The target is a dirigent protein from Mesangiospermae.

Target sequence: MAMTSRLVFLIAFLVASSCTTEAMKKKKVTNIQFYMHDIVSGPNPTAVKVAGQLTNSTSSNWIASTFGSIYVIDDPLTATPQMNSTLMGRAQGIYAMASQQDEFSLLMTITYGFVSGRYNGSSFSVVGRNPVMNEVREMPIVGGTGIFRLASGYCLAHTYSMNEMDAVIGYNATLIHY

Starting minibinder: DSDDERKRRFLKRFEFFLSFFLSFIKEQEEQAKKNGDDDEKKLKEKLQEMFKQFFEQFAREYEKFKK

Predicted complex (target, then binder):
């Protein structure tokens, strides 16, 4: 009977719709604080220069003289500014001196991976402009892995301390994920 | 307290980037020495302008900070 077949299809559609509703995940907001230790000097650096020559510029503009330098990093992330505090993870990736004039800025392409706590094994990634001389720098979160799969959000970074080219950078990350 | 605290944070940022700038100059000087007398002379001719630009940048940041 044609009406019975239409009723069966309607019921199947309603059941399928209920299953898709049941599978929907609730959005989460996670706030994470940590300190990144970027060490260029000494015998055990966490950041190494892999491109660019500081003396190759013909310009007297110091920002232009730094332009094009690229560093590869593997920086520890700690719970407090002290290096001996709880190791939360590592920041791995590159930063490049990406300005020729005006505001000194870096291009950050960095994955922040966690090795302890409830985020162990998960990561999030940033690709963003970092005007490092500003008090607070905002950079976007472009994705993540593990519990941060499909993450979006932003980081606020500040310089906790800096000596020569070595720095301790405080981060407040706001992750939107499922 | 909040005005003094803001001044203290600004001065600390200036100190951080002055230290960075001096380290940059030191690296430039070391590289120029390796390259020879001609490069060393070229760097010395540029140093005054580089210092001027660095301090002008922080003068602009100080004006923003005041207002």
């Amino acid at each position: 009977m044609a009406m019975t077949s239409r009723l069966v299809f309607l019921i199947a559609f309603l059941v399928a719709s209920s299953c898709t509703t049941e599978a929907m995940k609730k959005k989460k907001v996670t706030n994470i604080q940590f300190y990144m230790h970027d060490i260029v000097s000494g015998p055990n650096p966490t950041a190494v220069k892999v491109a660019g020559q500081l003396t190759n510029s013909t310009s007297s503009n110091w920002i232009a003289s730094t332009f094009g330098s690229i560093y590869v990093i593997d920086d520890p992330l700690t719970a407090t500014p002290q290096m001996n505090s709880t190791l939360m993870g590592r920041a791995q990736g590159i930063y490049a001196m990406a300005s020729q004039q005006d505001e000194f800025s870096l291009l950050m392409t960095i994955t922040y991976g966690f090795v302890s706590g409830r985020y162990n094994g998960s990561s999030f990634s940033v690709v963003g402009r970092n005007p490092v001389m500003n008090e607070v720098r905002e950079m976007p979160i472009v994705g993540g892995t593990g519990i941060f799969r499909l993450a979006s959000g932003y980081c606020l970074a500040h310089t906790y301390s800096m000596n020569e080219m070595d720095a301790v950078i405080g981060y407040n990350a706001t992750l939107i994920h499922y | 307290d909040s005005d003094d605290e803001r001044k203290r944070r600004f001065l600390k940022r200036f100190e951080f980037f002055l230290s960075f700038f001096l380290s940059f100059i030191k690296e430039q000087e070391e590289q120029a020495k390796k390259n020879g007398d001609d490069d060393e002379k070229k760097l010395k001719e540029k140093l005054q302008e580089m210092f001027k630009q660095f301090f002008e940048q922080f003068a602009r940041e100080y004006e923003k900070f005041k207002k």

All structures and binding effects described here are computed predictions, and however plausible, none has been measured.

## Round 1: S23N and E27M

Evaluating the binder substitutions S23N and E27M suggests poorer binding than the starting design. On the binder's first helix, S23 rests against target E164 and E27 forms a salt bridge with target K49. The variant has no reliable pose, but methionine cannot keep that charge pair, a plausible cost. The start remains the running best.

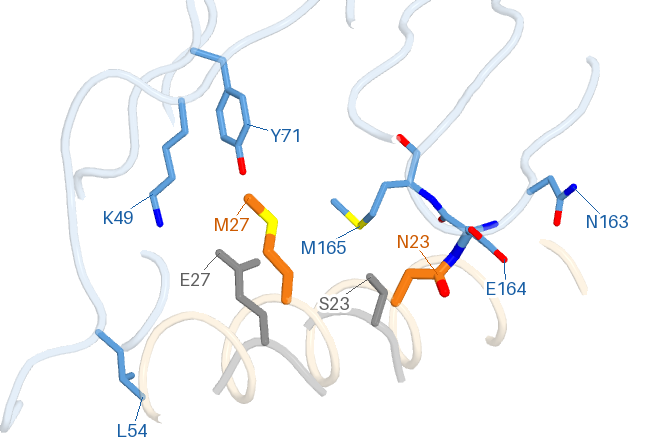
S23N and E27M near target K49 and E164, with old side chains gray, new ones orange and target residues blue. Throughout, dashed lines are the polar contacts of just the one model drawn; the discussion ignores those that don't recur across predictions.

## Round 2: K46L

Relative to the running best, K46L makes the predicted interaction weaker and is dropped. On the second helix, K46 hydrogen-bonds to the backbone of target S57 and lies against S59 and S60. Leucine cannot offer that bond, which may matter in this particular design, though the variant's placement is too uncertain to tell.

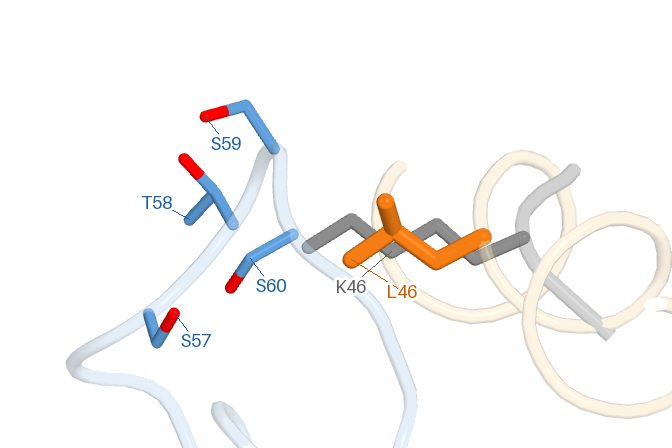
K46L beside the target loop from S57 to S60.

## Round 3: F24H

The computed outcome for F24H is a wash, so phenylalanine stays. On the first helix, it touches target L54, S65 and T66. Histidine keeps the last two and hydrogen-bonds to the S65 backbone, while binder R13 loses its salt bridge to target E135. Gains and losses may simply cancel.

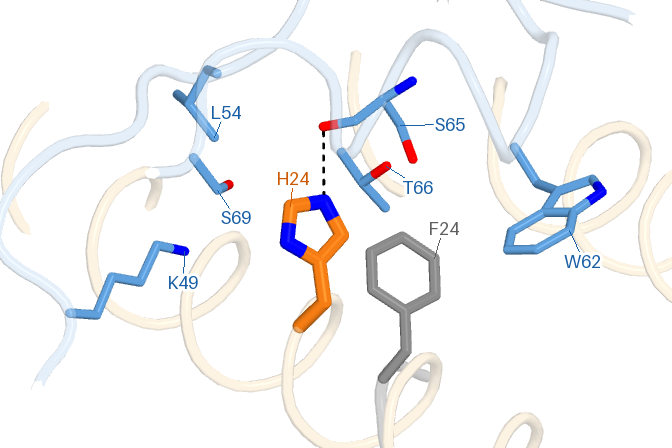
F24H with target L54, S65 and T66.

## Round 4: F20M, Q28E and Q53S

In the model, F20M, Q28E and Q53S together seem to leave complex formation about as favorable as before, and none is kept. Binder F20 contacts target W62, F104 and M165, whereas methionine retains only F104. The pose shifts, with binder E28 pairing with target K49 and binder S53 hydrogen-bonding to the target backbone at S60 and W62. New polar bonds perhaps offset reduced hydrophobic packing.

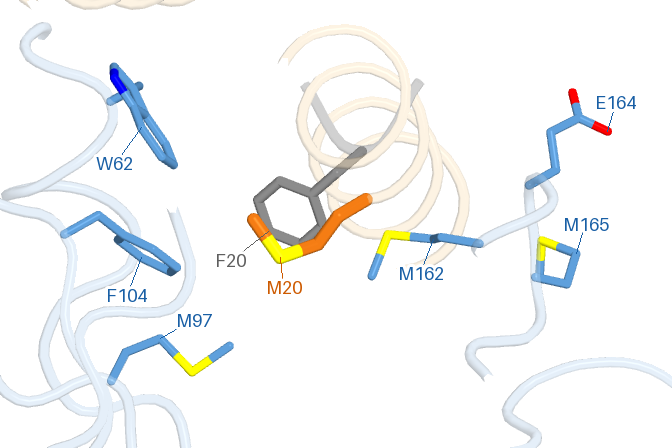
F20M among target W62, F104 and M165.

## Round 5: M50Q

Versus the running best, the M50Q variant is predicted to bind about equally well and is not adopted. On the second helix, M50 lies against target W62. Glutamine preserves this contact, touches S60 and hydrogen-bonds to the S59 backbone, while binder Q57 loses target M133. The site appears to accept a polar side chain of similar length.

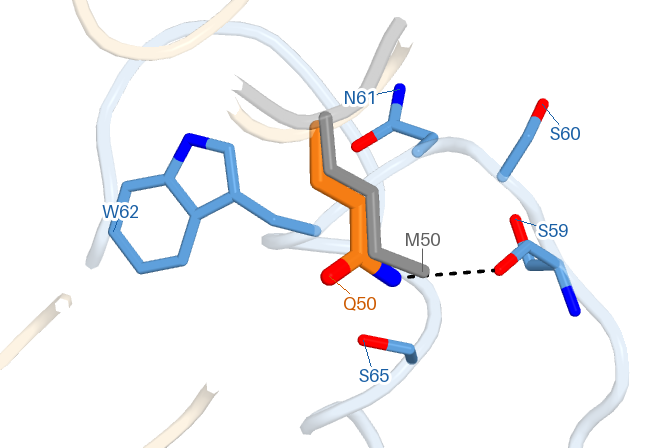
M50Q beside target S59, S60 and W62.

## Round 6: Q28V and F54S

For Q28V with F54S, the prediction is worse binding, and both are discarded. Binder Q28 touches target L54, and binder F54 packs against target W62. No dependable pose emerges. Serine is too small to replace a ring against tryptophan and valine is a poor helix former, so either could contribute.

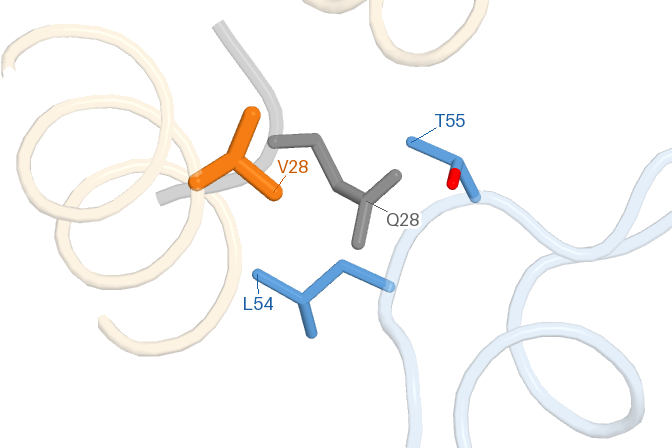
Q28V near target L54 and T55.

## Round 7: R13E, Q53A and Q57R

Evaluating R13E, Q53A and Q57R suggests much poorer binding, and the set is rejected. Binder R13 pairs with target E135 and hydrogen-bonds to the M133 backbone, while binder Q53 and Q57 touch target N61 and M133, respectively. The variant cannot be placed with confidence. Repulsion between the new glutamate and E135 is one possible cause.

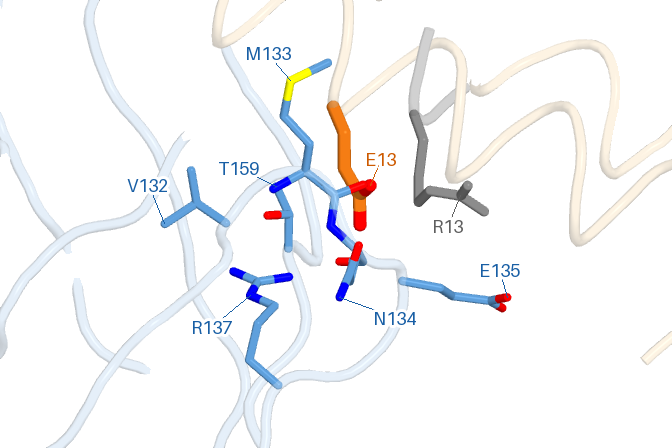
R13E near target M133 and E135.

## Round 8: E27N, K46Y and E49F

Relative to the running best, E27N, K46Y and E49F weaken the modelled interaction, so the starting design stands. Asparagine gives up the salt bridge to target K49, and two bulky rings replace flexible, charged residues along the target's S57 to S60 loop. Without a trustworthy pose, these possible costs cannot be separated.

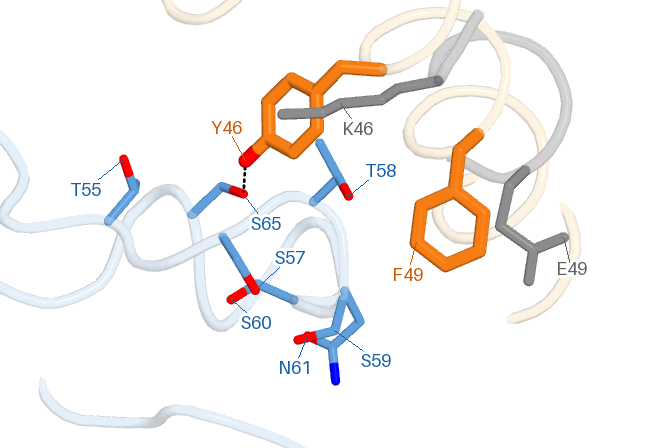
K46Y and E49F along target S57, S59 and S60.

## Round 9: Q28L

The predicted outcome for Q28L is neither a gain nor a loss, and glutamine stays. Both side chains contact target L54 from the first helix, and nothing else changes. Making this contact more hydrophobic apparently adds little.

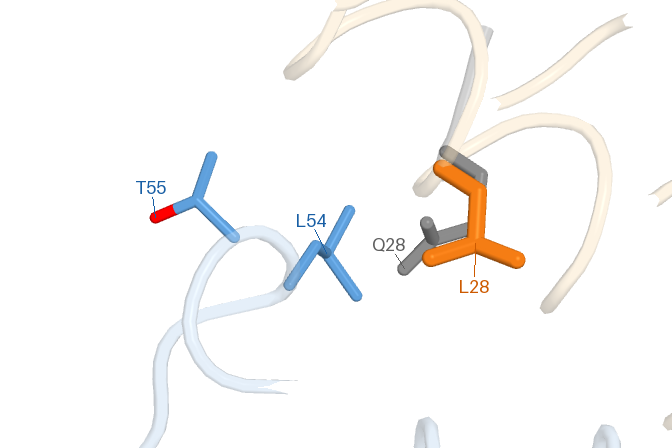
Q28L next to target L54 and T55.

## Round 10: L47Q, M50Q and Q53S

In the model, L47Q, M50Q and Q53S favor complex formation, giving a new running best. On the second helix, Q50 keeps its contact with target W62 and adds hydrogen bonds to the backbone at S59 and S60. Binder S53 trades a contact with target N61 for a hydrogen bond to the W62 backbone. Position 47 has no steady target contact before or after.

Small or flexible polar groups plausibly suit this exposed backbone. Yet M50Q alone and Q53S in another combination bring no predicted gain, so the credit belongs to the set.

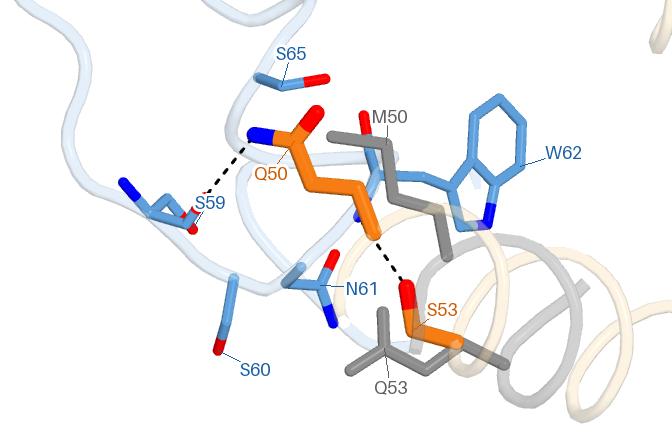
M50Q and Q53S against target S59, S60, N61 and W62.

## Round 11: F16L, E27I and F58D

Versus the new running best, the variant with F16L, E27I and F58D is predicted to be a far weaker binder and is dropped. Binder F16 spreads across target M162 and E164 through A167, E27 pairs with target K49, and F58 touches target M133. The new pose is uncertain, but shrinking one ring, removing a salt bridge and putting charge beside methionine could all hurt.

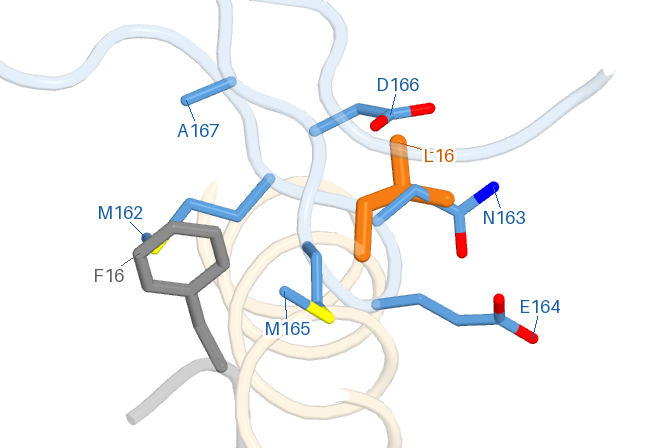
F16L near target M162, M165 and A167, with the variant laid onto the earlier design's pose.

## Round 12: K46L

For K46L on the current background, the prediction is better binding, and it joins the running best. Lysine now touches target T58 and hydrogen-bonds to its backbone, and leucine keeps only the packing. The contacts do not explain the gain, though leucine may suit threonine's methyl group. The same substitution loses in round 2, where lysine meets the loop differently, so a result can depend on the surrounding design.

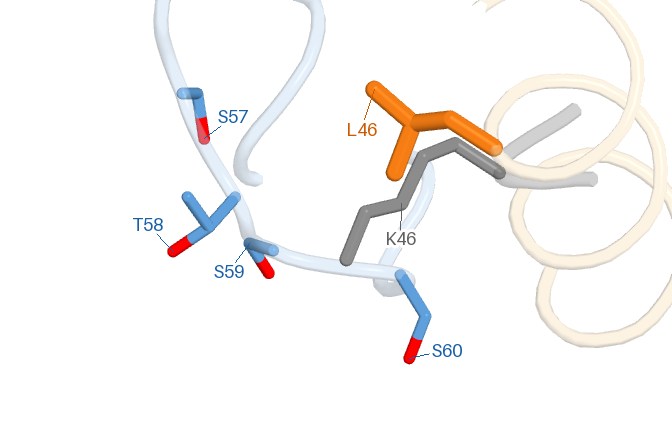
K46L beside target T58 and its neighbors S57, S59 and S60.

## Round 13: K12R and F21N

Evaluating K12R with F21N suggests much poorer binding, and neither is retained. Binder residue 12 only grazes target M162 in either form, while residue 21 contacts target W62 both before and after. The contacts hardly account for so large a loss, although a small polar amide probably covers tryptophan less well than a phenyl ring.

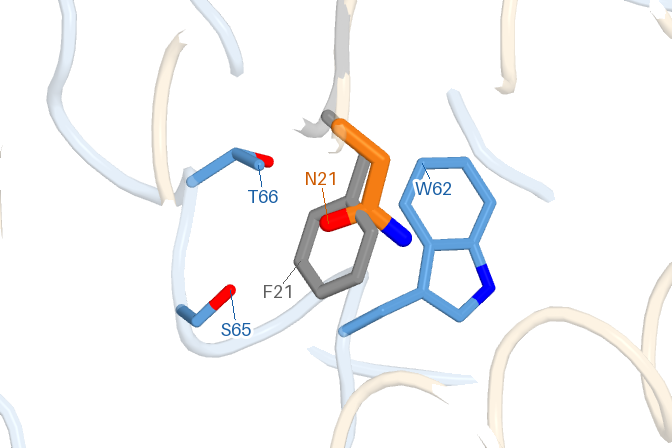
F21N near target W62, S65 and T66.

## Round 14: F16I, Q31R and E49D

Relative to the running best, F16I, Q31R and E49D make the predicted interaction far weaker and are set aside. Binder F16 lies across target M162, E164, M165 and A167, while Q31 skims target T55 and E49 touches target S60. No convincing pose results. This is another large loss involving F16, hinting that its broad ring matters, although it is never changed alone.

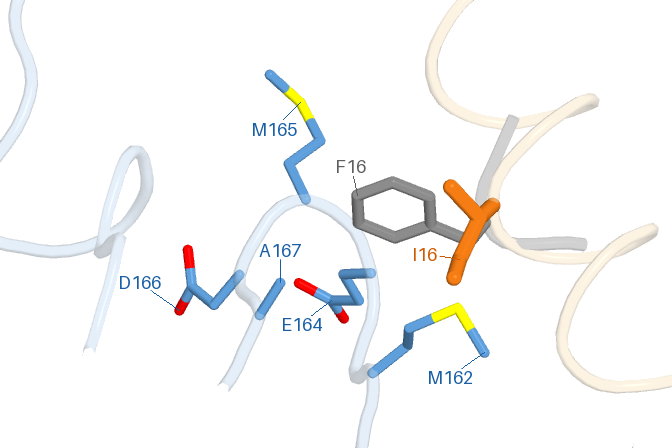
F16I near target M162, E164 and M165, with the variant overlaid on the earlier design's pose.

## Round 15: R13L and Q57F

The computed outcome for R13L with Q57F is a gain, and both enter the running best. Binder L13 gives up arginine's salt bridge to target E135 and sits against M133 and M162. Binder F57 gives up glutamine's hydrogen bond to the target D102 backbone and packs against W62, I63 and M133.

Both helices now bring more nonpolar surface to target M133, which seems to outweigh the lost polar bonds. The E135 salt bridge from position 13 is therefore dispensable in this combination.

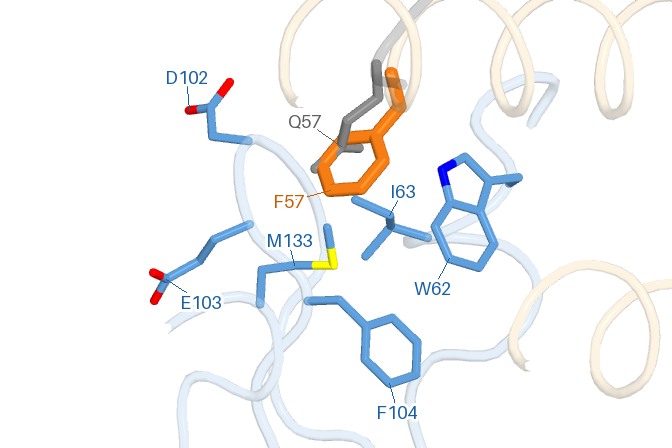
Q57F among target W62, I63, D102 and M133.

## Round 16: E27I and F57I

In the model, E27I with F57I strongly disfavors complex formation, so the running best is unchanged. Isoleucine at 27 cannot pair with target K49, and at 57 it may lack the reach to span target W62, I63 and M133. Both explanations are tentative because the pose is unresolved.

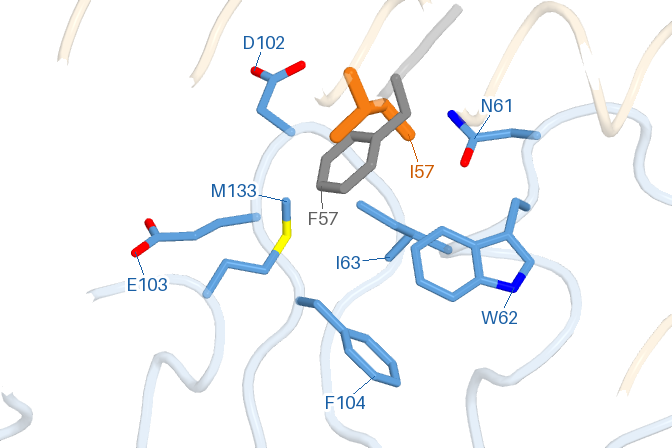
F57I near target W62, I63 and M133.

## Round 17: F10L

Versus the running best, the F10L variant is expected to bind about as well and is not kept. Either side chain, early in the first helix, only brushes target M133. Nearby, binder R9 swaps its salt bridge with target E135 for a hydrogen bond to the M133 backbone. A ring this peripheral seems to contribute little.

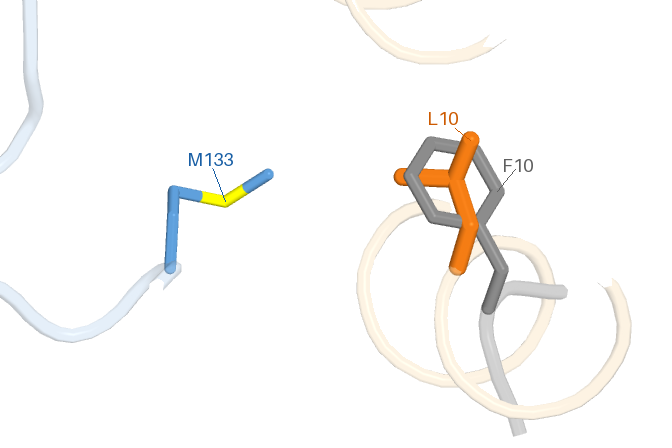
F10L beside target M133.

## Round 18: F20W and Q31T

For F20W with Q31T, the prediction is better binding, and both are kept. Binder F20 contacts target T66, M97, F104 and M165. Tryptophan retains M97 and M165, reaches V40, Y71 and Y95, and hydrogen-bonds to the M165 backbone. Binder T31 loses glutamine's contact with target L54 and makes no steady replacement. The larger ring, with its NH donor, is the likelier source of the gain, though it is not tested alone.

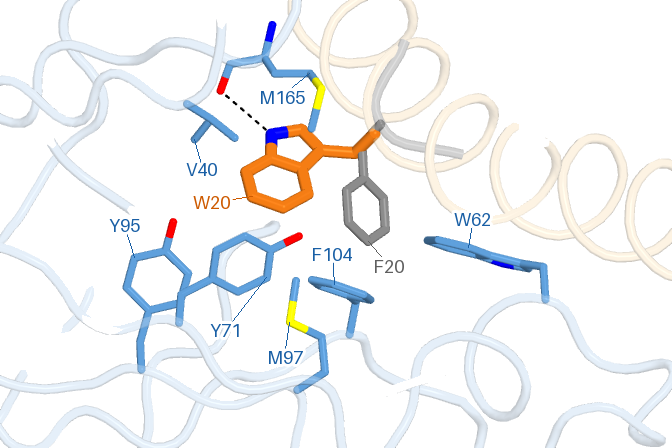
F20W among target V40, Y71, Y95, M97 and M165.

## What the target wants

The best design overall carries R13L, F20W, Q31T, K46L, L47Q, M50Q, Q53S and Q57F. It has a confidently modelled interface and is predicted to bind far better than the start.

Final minibinder: DSDDERKRRFLKLFEFFLSWFLSFIKEQEETAKKNGDDDEKKLKELQQEQFKSFFEFFAREYEKFKK

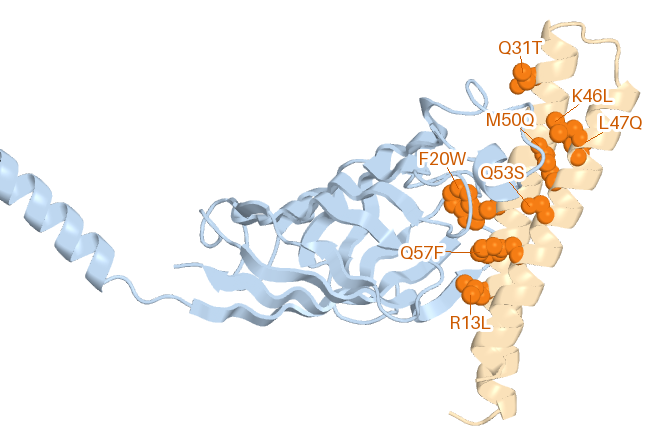
The final complex, with the target pale blue, the binder pale orange and side chains that differ from the start as orange spheres.

The predictions favor a broad hydrophobic face across both binder helices. Binder F17, F21, F54 and F57 gather around target W62, while L13, F17, F57 and F58 cover target M133. Binder F16 lies along target M162 to A167, and W20 reaches toward target Y71 and Y95. Large aromatic side chains are favored at most of these positions, with leucine serving at 13.

At the edges, the models favor polar groups that meet a specific partner: binder Q50 and S53 for the target backbone at S59 and W62, and binder E27 for target K49. Every variant lacking E27 fares worse, though each has other changes too. Leucine at 46 is favored only once 47, 50 and 53 have changed, while leucine at 10 or 28 and histidine at 24 make little difference.

The predictions discourage an acidic residue facing target E135, removal of the charge opposite K49, and smaller or polar replacements for the rings at binder positions 16, 21, 54, 57 and 58. These cautions all come from combined substitutions, so they are firmer as a pattern than for any one position.